Scientist: The target is a BrnT family toxin from the Terrabacteria group.

Target sequence: MPFVSLQFNLEALRKLAERGLAQDDVVSLFRAERVVWTTNPNPRADNSRLVIGPTPAGRMITVVVDRDSDDHGRWHVMTAWDATPAQIKLFRKAG

Starting minibinder: MRITVRFGDFRRTVDVRGKVDPAAYANAAARRIAERLGGDIPVIIKNENVPEPDEDDEVEITITRRRLPDGSPILVAIVRRR

Predicted starting complex, target first:
């Protein structure tokens, strides 16, 4: 598990709610046996990553996380969405 | 800034001067609680505070134990401006 703490700020909480994505599903993704970490192609910051994988119900999602600059075990959830076909393909190829 | 941390019956209020990020304070407090509970408990921070609270603001940090659907424990720290 690559993090000790996971943080949701107000805007991220609102985005997840708008998209019908439960926060527990996002948290559970980071406990899953296998997820794909990749660079964010449209980063707001150099510390941004995409995490692609399944929720417990099997829903494939992509989460944008930014690593805290001072506490490397702390990650900030920025947004999430249902994984695109290309992102699902990337997940399959990595496995 | 006045920060109150709550965890069950435990409550502690401190006056914090200077530039302090309430979410970072909450993370540190929750990690200390996780350590006392045996460690390996992930911390989830829900920062419902507005960005850059004023020096006169009161911030409440409520820390609770929860379980994910798979039954594994987590600590949730909710950060709110009062």

The structures and binding outcomes here are all computed, and none is measured in an assay.

The first mutant has A24V and R31E, in the binder's first helix. A24 grazes target R74, while R31 lies against target V4 and forms a salt bridge with D71. What happens?

Colleague: Predicted affinity falls sharply, and the binder has no reliable placement. Glutamate may repel target D71, though the bulkier valine could also contribute.

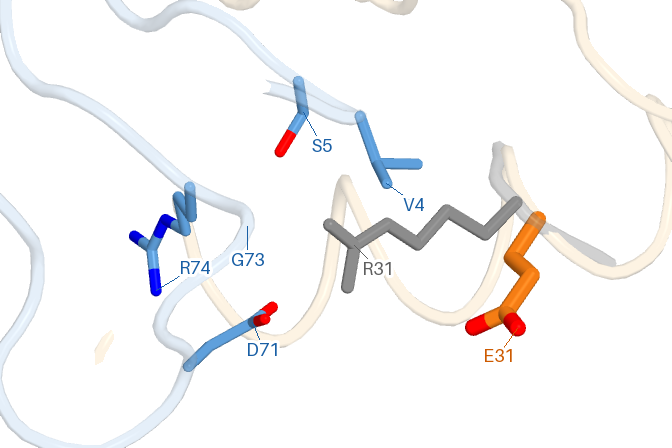
R31E overlaid on the earlier pose near target V4, S5 and D71, with the old side chain gray, the new one orange and target residues blue. These views use one predicted model apiece and draw its polar contacts as dashes; the text goes by what most predictions agree on, which may be fewer bonds.

Scientist: What about K46V in strand 3, with V50L in the following loop? K46 hydrogen-bonds to target Q23, and V50 has no lasting contact.

Colleague: This ranks better and becomes the best design so far. V46 lightly brushes target F8, L13 and Q23, while L50 makes no consistent contact. Valine favors strands and may suit this partly hydrophobic patch, but the two mutations aren't separated.

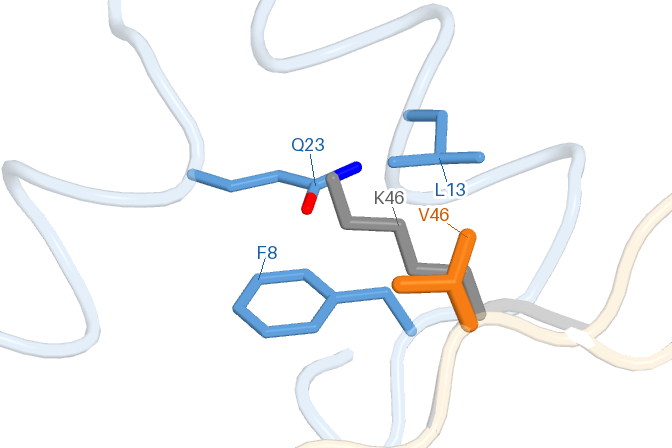
K46V beside target F8, L13 and Q23.

Scientist: Building on that, take I45V and N47I in strand 3. I45 pairs its backbone with target L6 and F8 and touches Q7. N47 pairs with F8 and hydrogen-bonds to N9.

Colleague: The pair is predicted to diminish binding greatly. Backbone pairing survives, and I47 still touches target N9 but loses the hydrogen bond. That loss, uncompensated here, or the smaller side chain at 45 could be responsible.

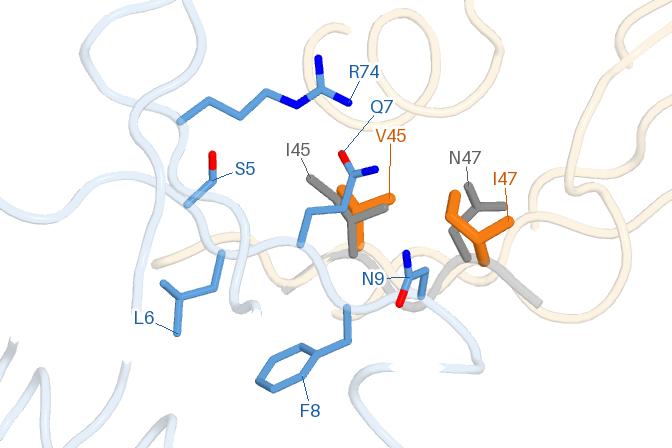
N47I and I45V along target S5 through N9.

Scientist: And N47L with R66N? N47 has that bond to target N9, and R66, in strand 4, forms a salt bridge with target D24.

Colleague: It ranks far worse. L47 pairs with the backbone of target F8 and L10 but only rests against N9, and N66 loses contact. Giving up both polar interactions plausibly costs more than leucine returns.

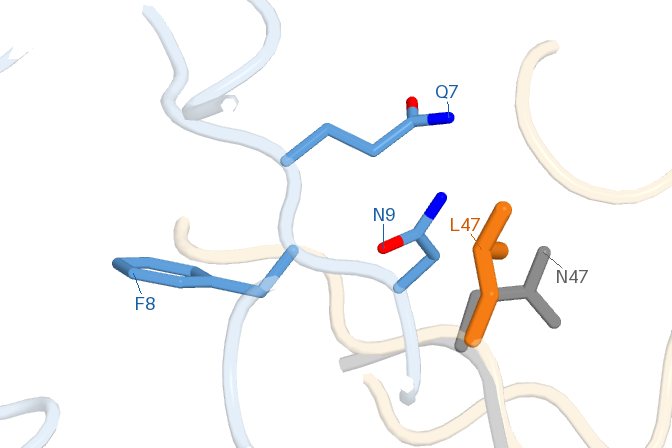
N47L beside target Q7, F8 and N9.

Scientist: Suppose we combine R31N and R66F. Binder R31 now bonds to target S5 and D71, and R66 to D24.

Colleague: Predicted affinity drops steeply, leaving no trustworthy pose. Neither replacement can form a salt bridge, which may leave both target aspartates without a partner.

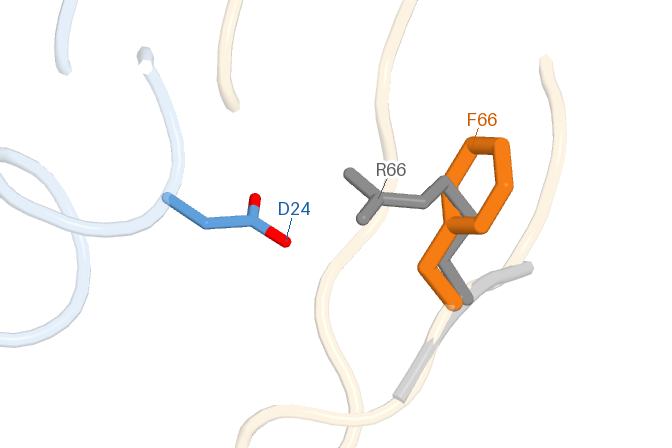
R66F overlaid on the earlier pose near target D24.

Scientist: Next come N47I and N49V, both in strand 3. N47 bonds to target F8 and N9, while N49 just reaches L10.

Colleague: Predicted affinity rises, making this the best design so far. The pose shifts: I47 pairs with the backbone of target L6 and F8, V49 pairs with F8, and both touch Q7. Binder P69 gains target D24, while binder V43 loses target S5 and L6, and I44 loses F8. These beta-branched residues may favor a new strand alignment. N47I also appears in a much poorer mutant, so its effect seems to depend on its neighbors.

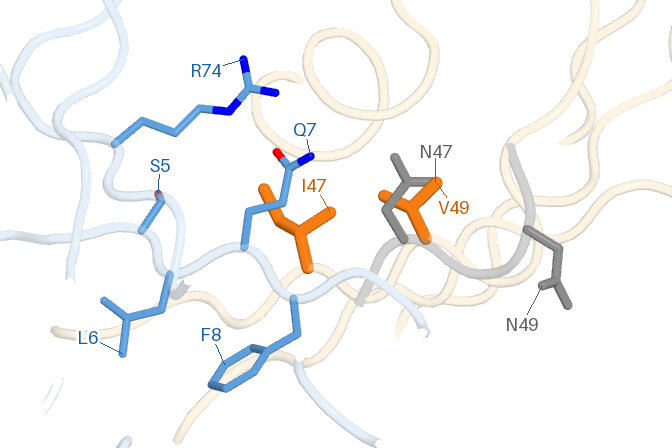
N47I and N49V along target S5 through F8, with the old binder overlaid on the new pose.

Scientist: From there, how do A24L and L50Y fare? A24 skims target R74, and L50 now sits against target L10.

Colleague: They rank much worse. Both new residues keep the same partners, so the contacts don't explain it.

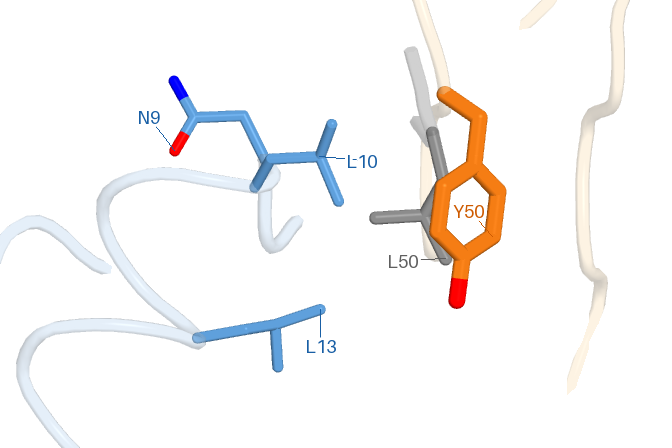
L50Y beside target N9, L10 and L13.

Scientist: Consider D21E, in the loop before the first helix, with R66Y. They replace salt bridges to target R74 and D24, respectively.

Colleague: Predicted binding weakens greatly. E21 keeps its bridge, but Y66 lies against target R31 instead, and binder P69 also leaves D24. Losing the charge pair at D24 is the likelier cause.

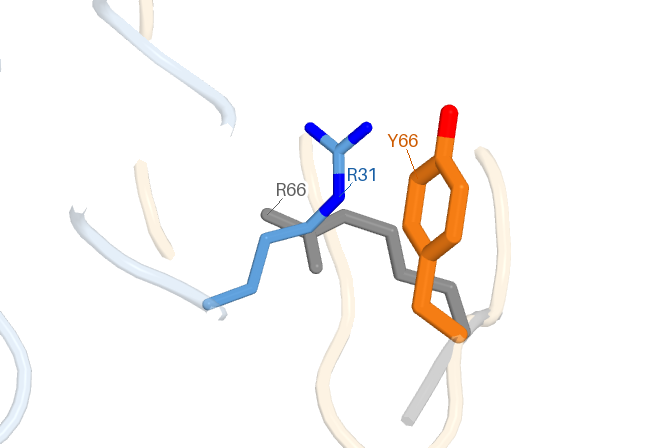
R66Y near target R31, with the old binder overlaid on the new pose.

Scientist: What of N27K and V46M? N27, in the first helix, hydrogen-bonds to target S5 and D71, and V46 nestles against target F8 and V27.

Colleague: The ranking plunges, and no dependable pose emerges. Both replacements are longer and more flexible, and may fit poorly where compact residues sit.

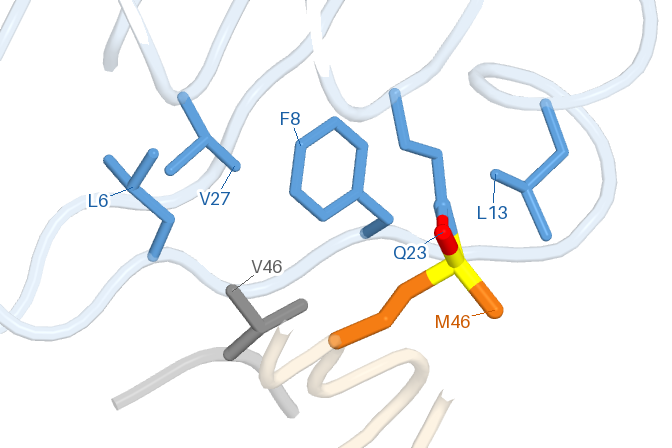
V46M among target L6, F8, L13, Q23 and V27.

Scientist: Then R31A with V46T? Binder R31 touches target F3 and bridges to D71, while V46 has its contacts with F8 and V27.

Colleague: Predicted affinity falls a long way. A31 loses contact, T46 only grazes target L6 and F8, and binder P69 leaves target D24. Alanine offers nothing in place of arginine's contacts, and threonine puts a hydroxyl in a greasy patch. Either could matter.

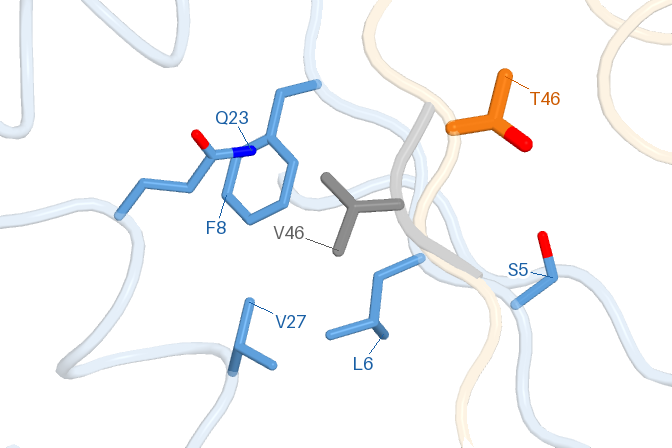
V46T near target L6, F8 and V27.

Scientist: Take two loop mutations, E52S and D70G. E52 has no regular partner, and D70 brushes target R31.

Colleague: This ranks worse. Neither new residue holds a contact. Removing an acid near target R31 or loosening the loop might hurt, but the contacts say little.

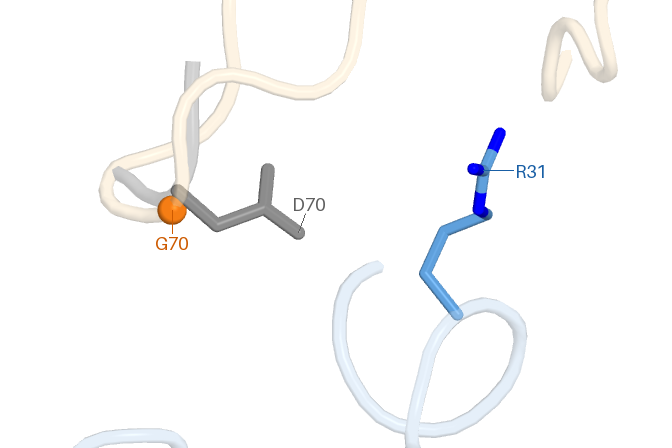
D70G near target R31.

Scientist: How about L68E in strand 4 and S72T in strand 5? L68 rests on target D24 and V27, and S72 hydrogen-bonds to target R31.

Colleague: They are predicted to diminish binding. E68 forms a salt bridge with target R31, and T72 touches it without the hydrogen bond. Binder N27 gains target R74, while P69 loses D24. The new bridge apparently doesn't repay the lost packing and hydrogen bond.

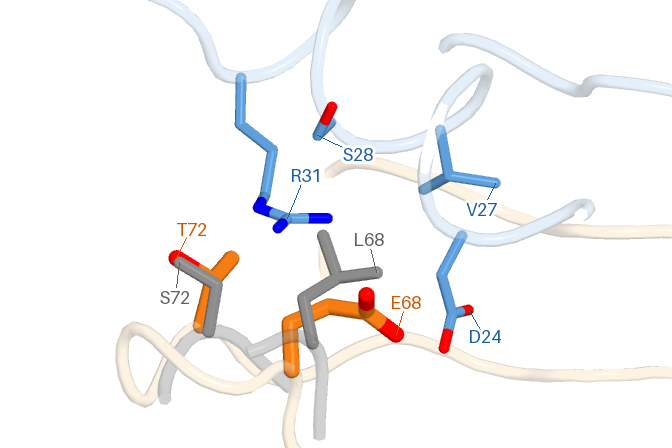
L68E and S72T near target D24, V27, S28 and R31.

Scientist: And N27D with I47F? N27 bonds to target S5 and D71, while I47 pairs with L6 and F8 and touches Q7.

Colleague: That ranks far worse, with no reliable pose. Aspartate's side chain cannot donate hydrogen bonds and may repel target D71. Phenylalanine could also crowd the paired strands.

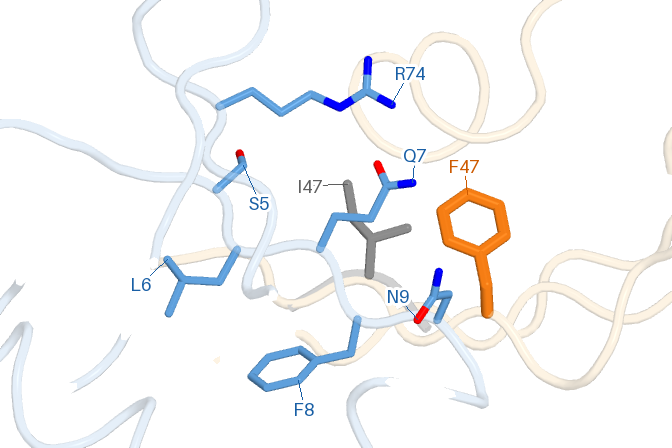
I47F overlaid on the earlier pose along target S5 through N9.

Scientist: What if I47L, at that same strand position, comes with P69Y, replacing the loop proline against target D24?

Colleague: Predicted affinity falls. L47 touches target Q7 and N9 and keeps its backbone bond to F8, but not to L6. Y69 touches target D24 and P56 and hydrogen-bonds to D25. Weaker strand pairing or a less rigid loop may outweigh those additions.

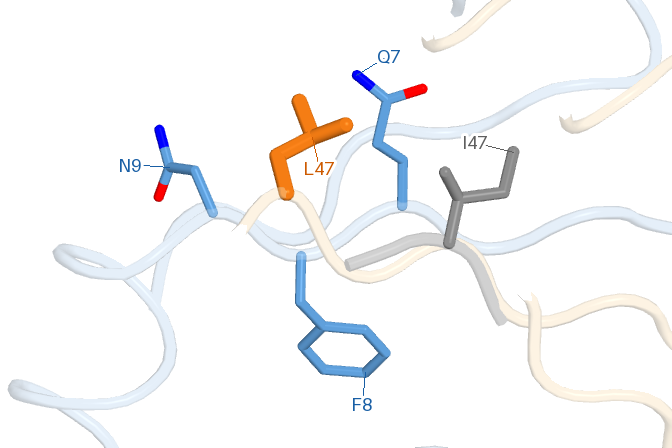
I47L beside target Q7, F8 and N9, with the old binder overlaid on the new pose.

Scientist: Now R31Y and E48M. Binder R31 contacts target F3 and D71, and E48, in strand 3, hydrogen-bonds to target Q23.

Colleague: These are predicted to boost binding, and the mutant becomes the best design so far. Y31 lies against target P2, and M48 against Q23. Binder A34 gains target P2, E35 gains M1, and N27 gains R74. Aromatic rings stack well on proline, so packing along the target's N-terminus may more than replace the salt bridge, though M48 could share the credit.

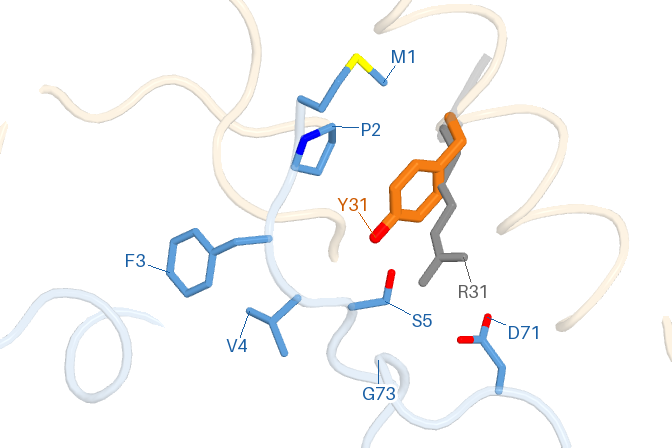
R31Y beside target M1 through S5 and D71.

Scientist: On that background, what do A23K and I44V do? A23, in the first helix, grazes target Q7 and R74. I44, in strand 3, sits among target F3, V4, L6, V27 and R31.

Colleague: Predicted affinity collapses, and the placement becomes uncertain. Valine may underfill that largely hydrophobic pocket, or lysine may crowd and repel target R74.

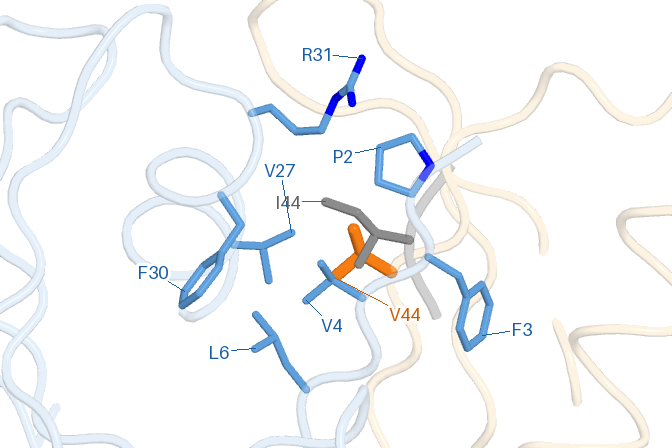
I44V among target F3, V4, L6, V27, F30 and R31.

Scientist: Next, N27R and E52Q. N27 bonds to target S5 and D71 and touches R74, while E52 skims target L10.

Colleague: The mutant ranks far worse. R27 keeps the bond to target S5 and forms a salt bridge with D71, and Q52 loses contact. However, binder Y31, A34 and E35 all let go of target M1 or P2. The long arginine may dislodge the helix from that segment.

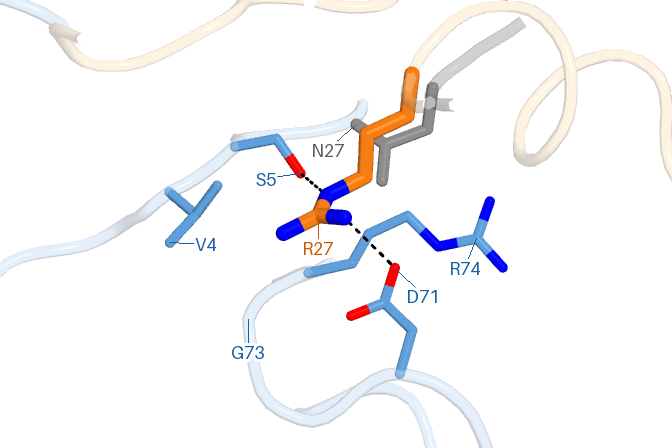
N27R near target S5, D71 and R74.

Scientist: What about Y31L and E35K, on the helix face where Y31 meets target P2 and E35 meets M1?

Colleague: They are predicted to diminish binding severely. Binder L31, K35 and A34 now touch target F3 instead, while V43 loses its backbone bond to F3 and I44 loses contact with it. Binder L68 gains target D24. The target's N-terminus seems to rearrange at the expense of strand pairing, perhaps for lack of the aromatic ring.

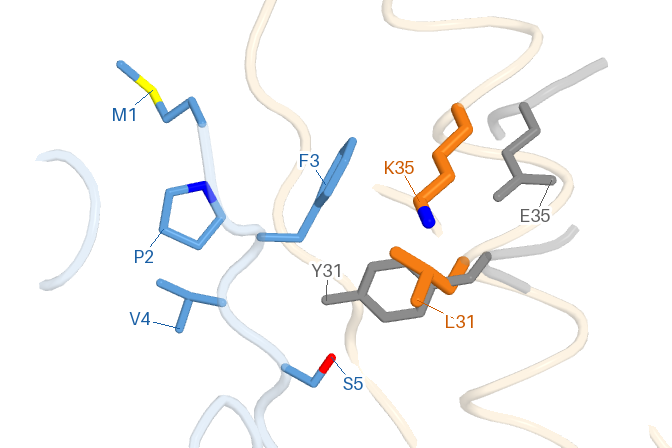
Y31L and E35K beside target M1 through S5.

Scientist: And A23Y with L68K? A23 lightly touches target Q7 and R74, and L68 leans on target V27.

Colleague: Predicted affinity falls sharply, with no credible pose. Tyrosine may be too large for the space, and lysine brings positive charge to a hydrophobic contact near target R31.

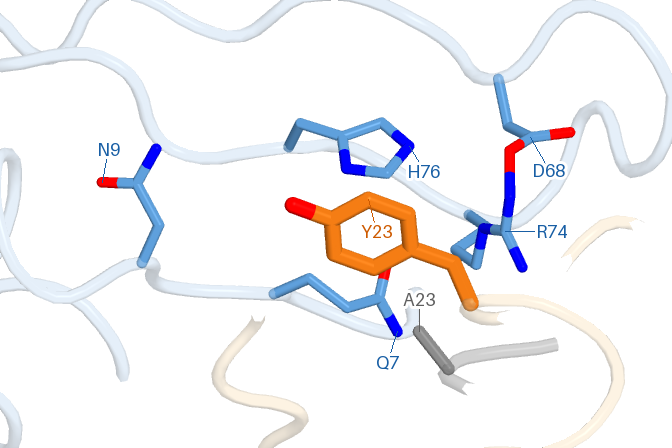
A23Y near target Q7, N9, D68, R74 and H76.

Scientist: Which design comes out best overall?

Colleague: The one carrying R31Y, K46V, N47I, E48M, N49V and V50L. It ranks far better than the start, and its interface is predicted with confidence.

Final sequence: MRITVRFGDFRRTVDVRGKVDPAAYANAAAYRIAERLGGDIPVIIVIMVLPEPDEDDEVEITITRRRLPDGSPILVAIVRRR

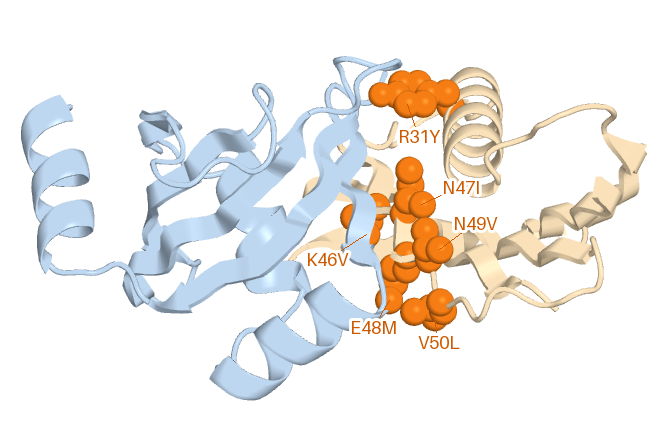
The final complex, with the target pale blue, the binder pale orange and side chains that differ from the start as orange spheres.

Scientist: So what does this target want from a binder?

Colleague: The predictions favor a hydrophobic, largely beta-branched strand at binder positions 43 to 49, paired with the backbone of target F3 through F8. I44 fills the pocket around target L6 and V27, V46 covers F8 and V27, and I45, I47 and V49 continue the pairing. M48 meets target Q23, and L50 and P51 cover L10.

On the helix, they favor an aromatic residue at 31 against target P2, a compact, neutral asparagine at 27 for target S5 and D71, and alanines at 23 and 24. Around the edges, binder D21 pairs with target R74, R66 with D24, and D70 and S72 with target R31, while L68 supplies a hydrophobic contact with V27.

They disfavor charge at 27 or 68, extra bulk at 23 or 24, shrinking 44 or 45, and losing arginine at 66. A new salt bridge is no sure gain when packing is lost with it. Since every mutant changes two residues, each of these preferences remains an inference.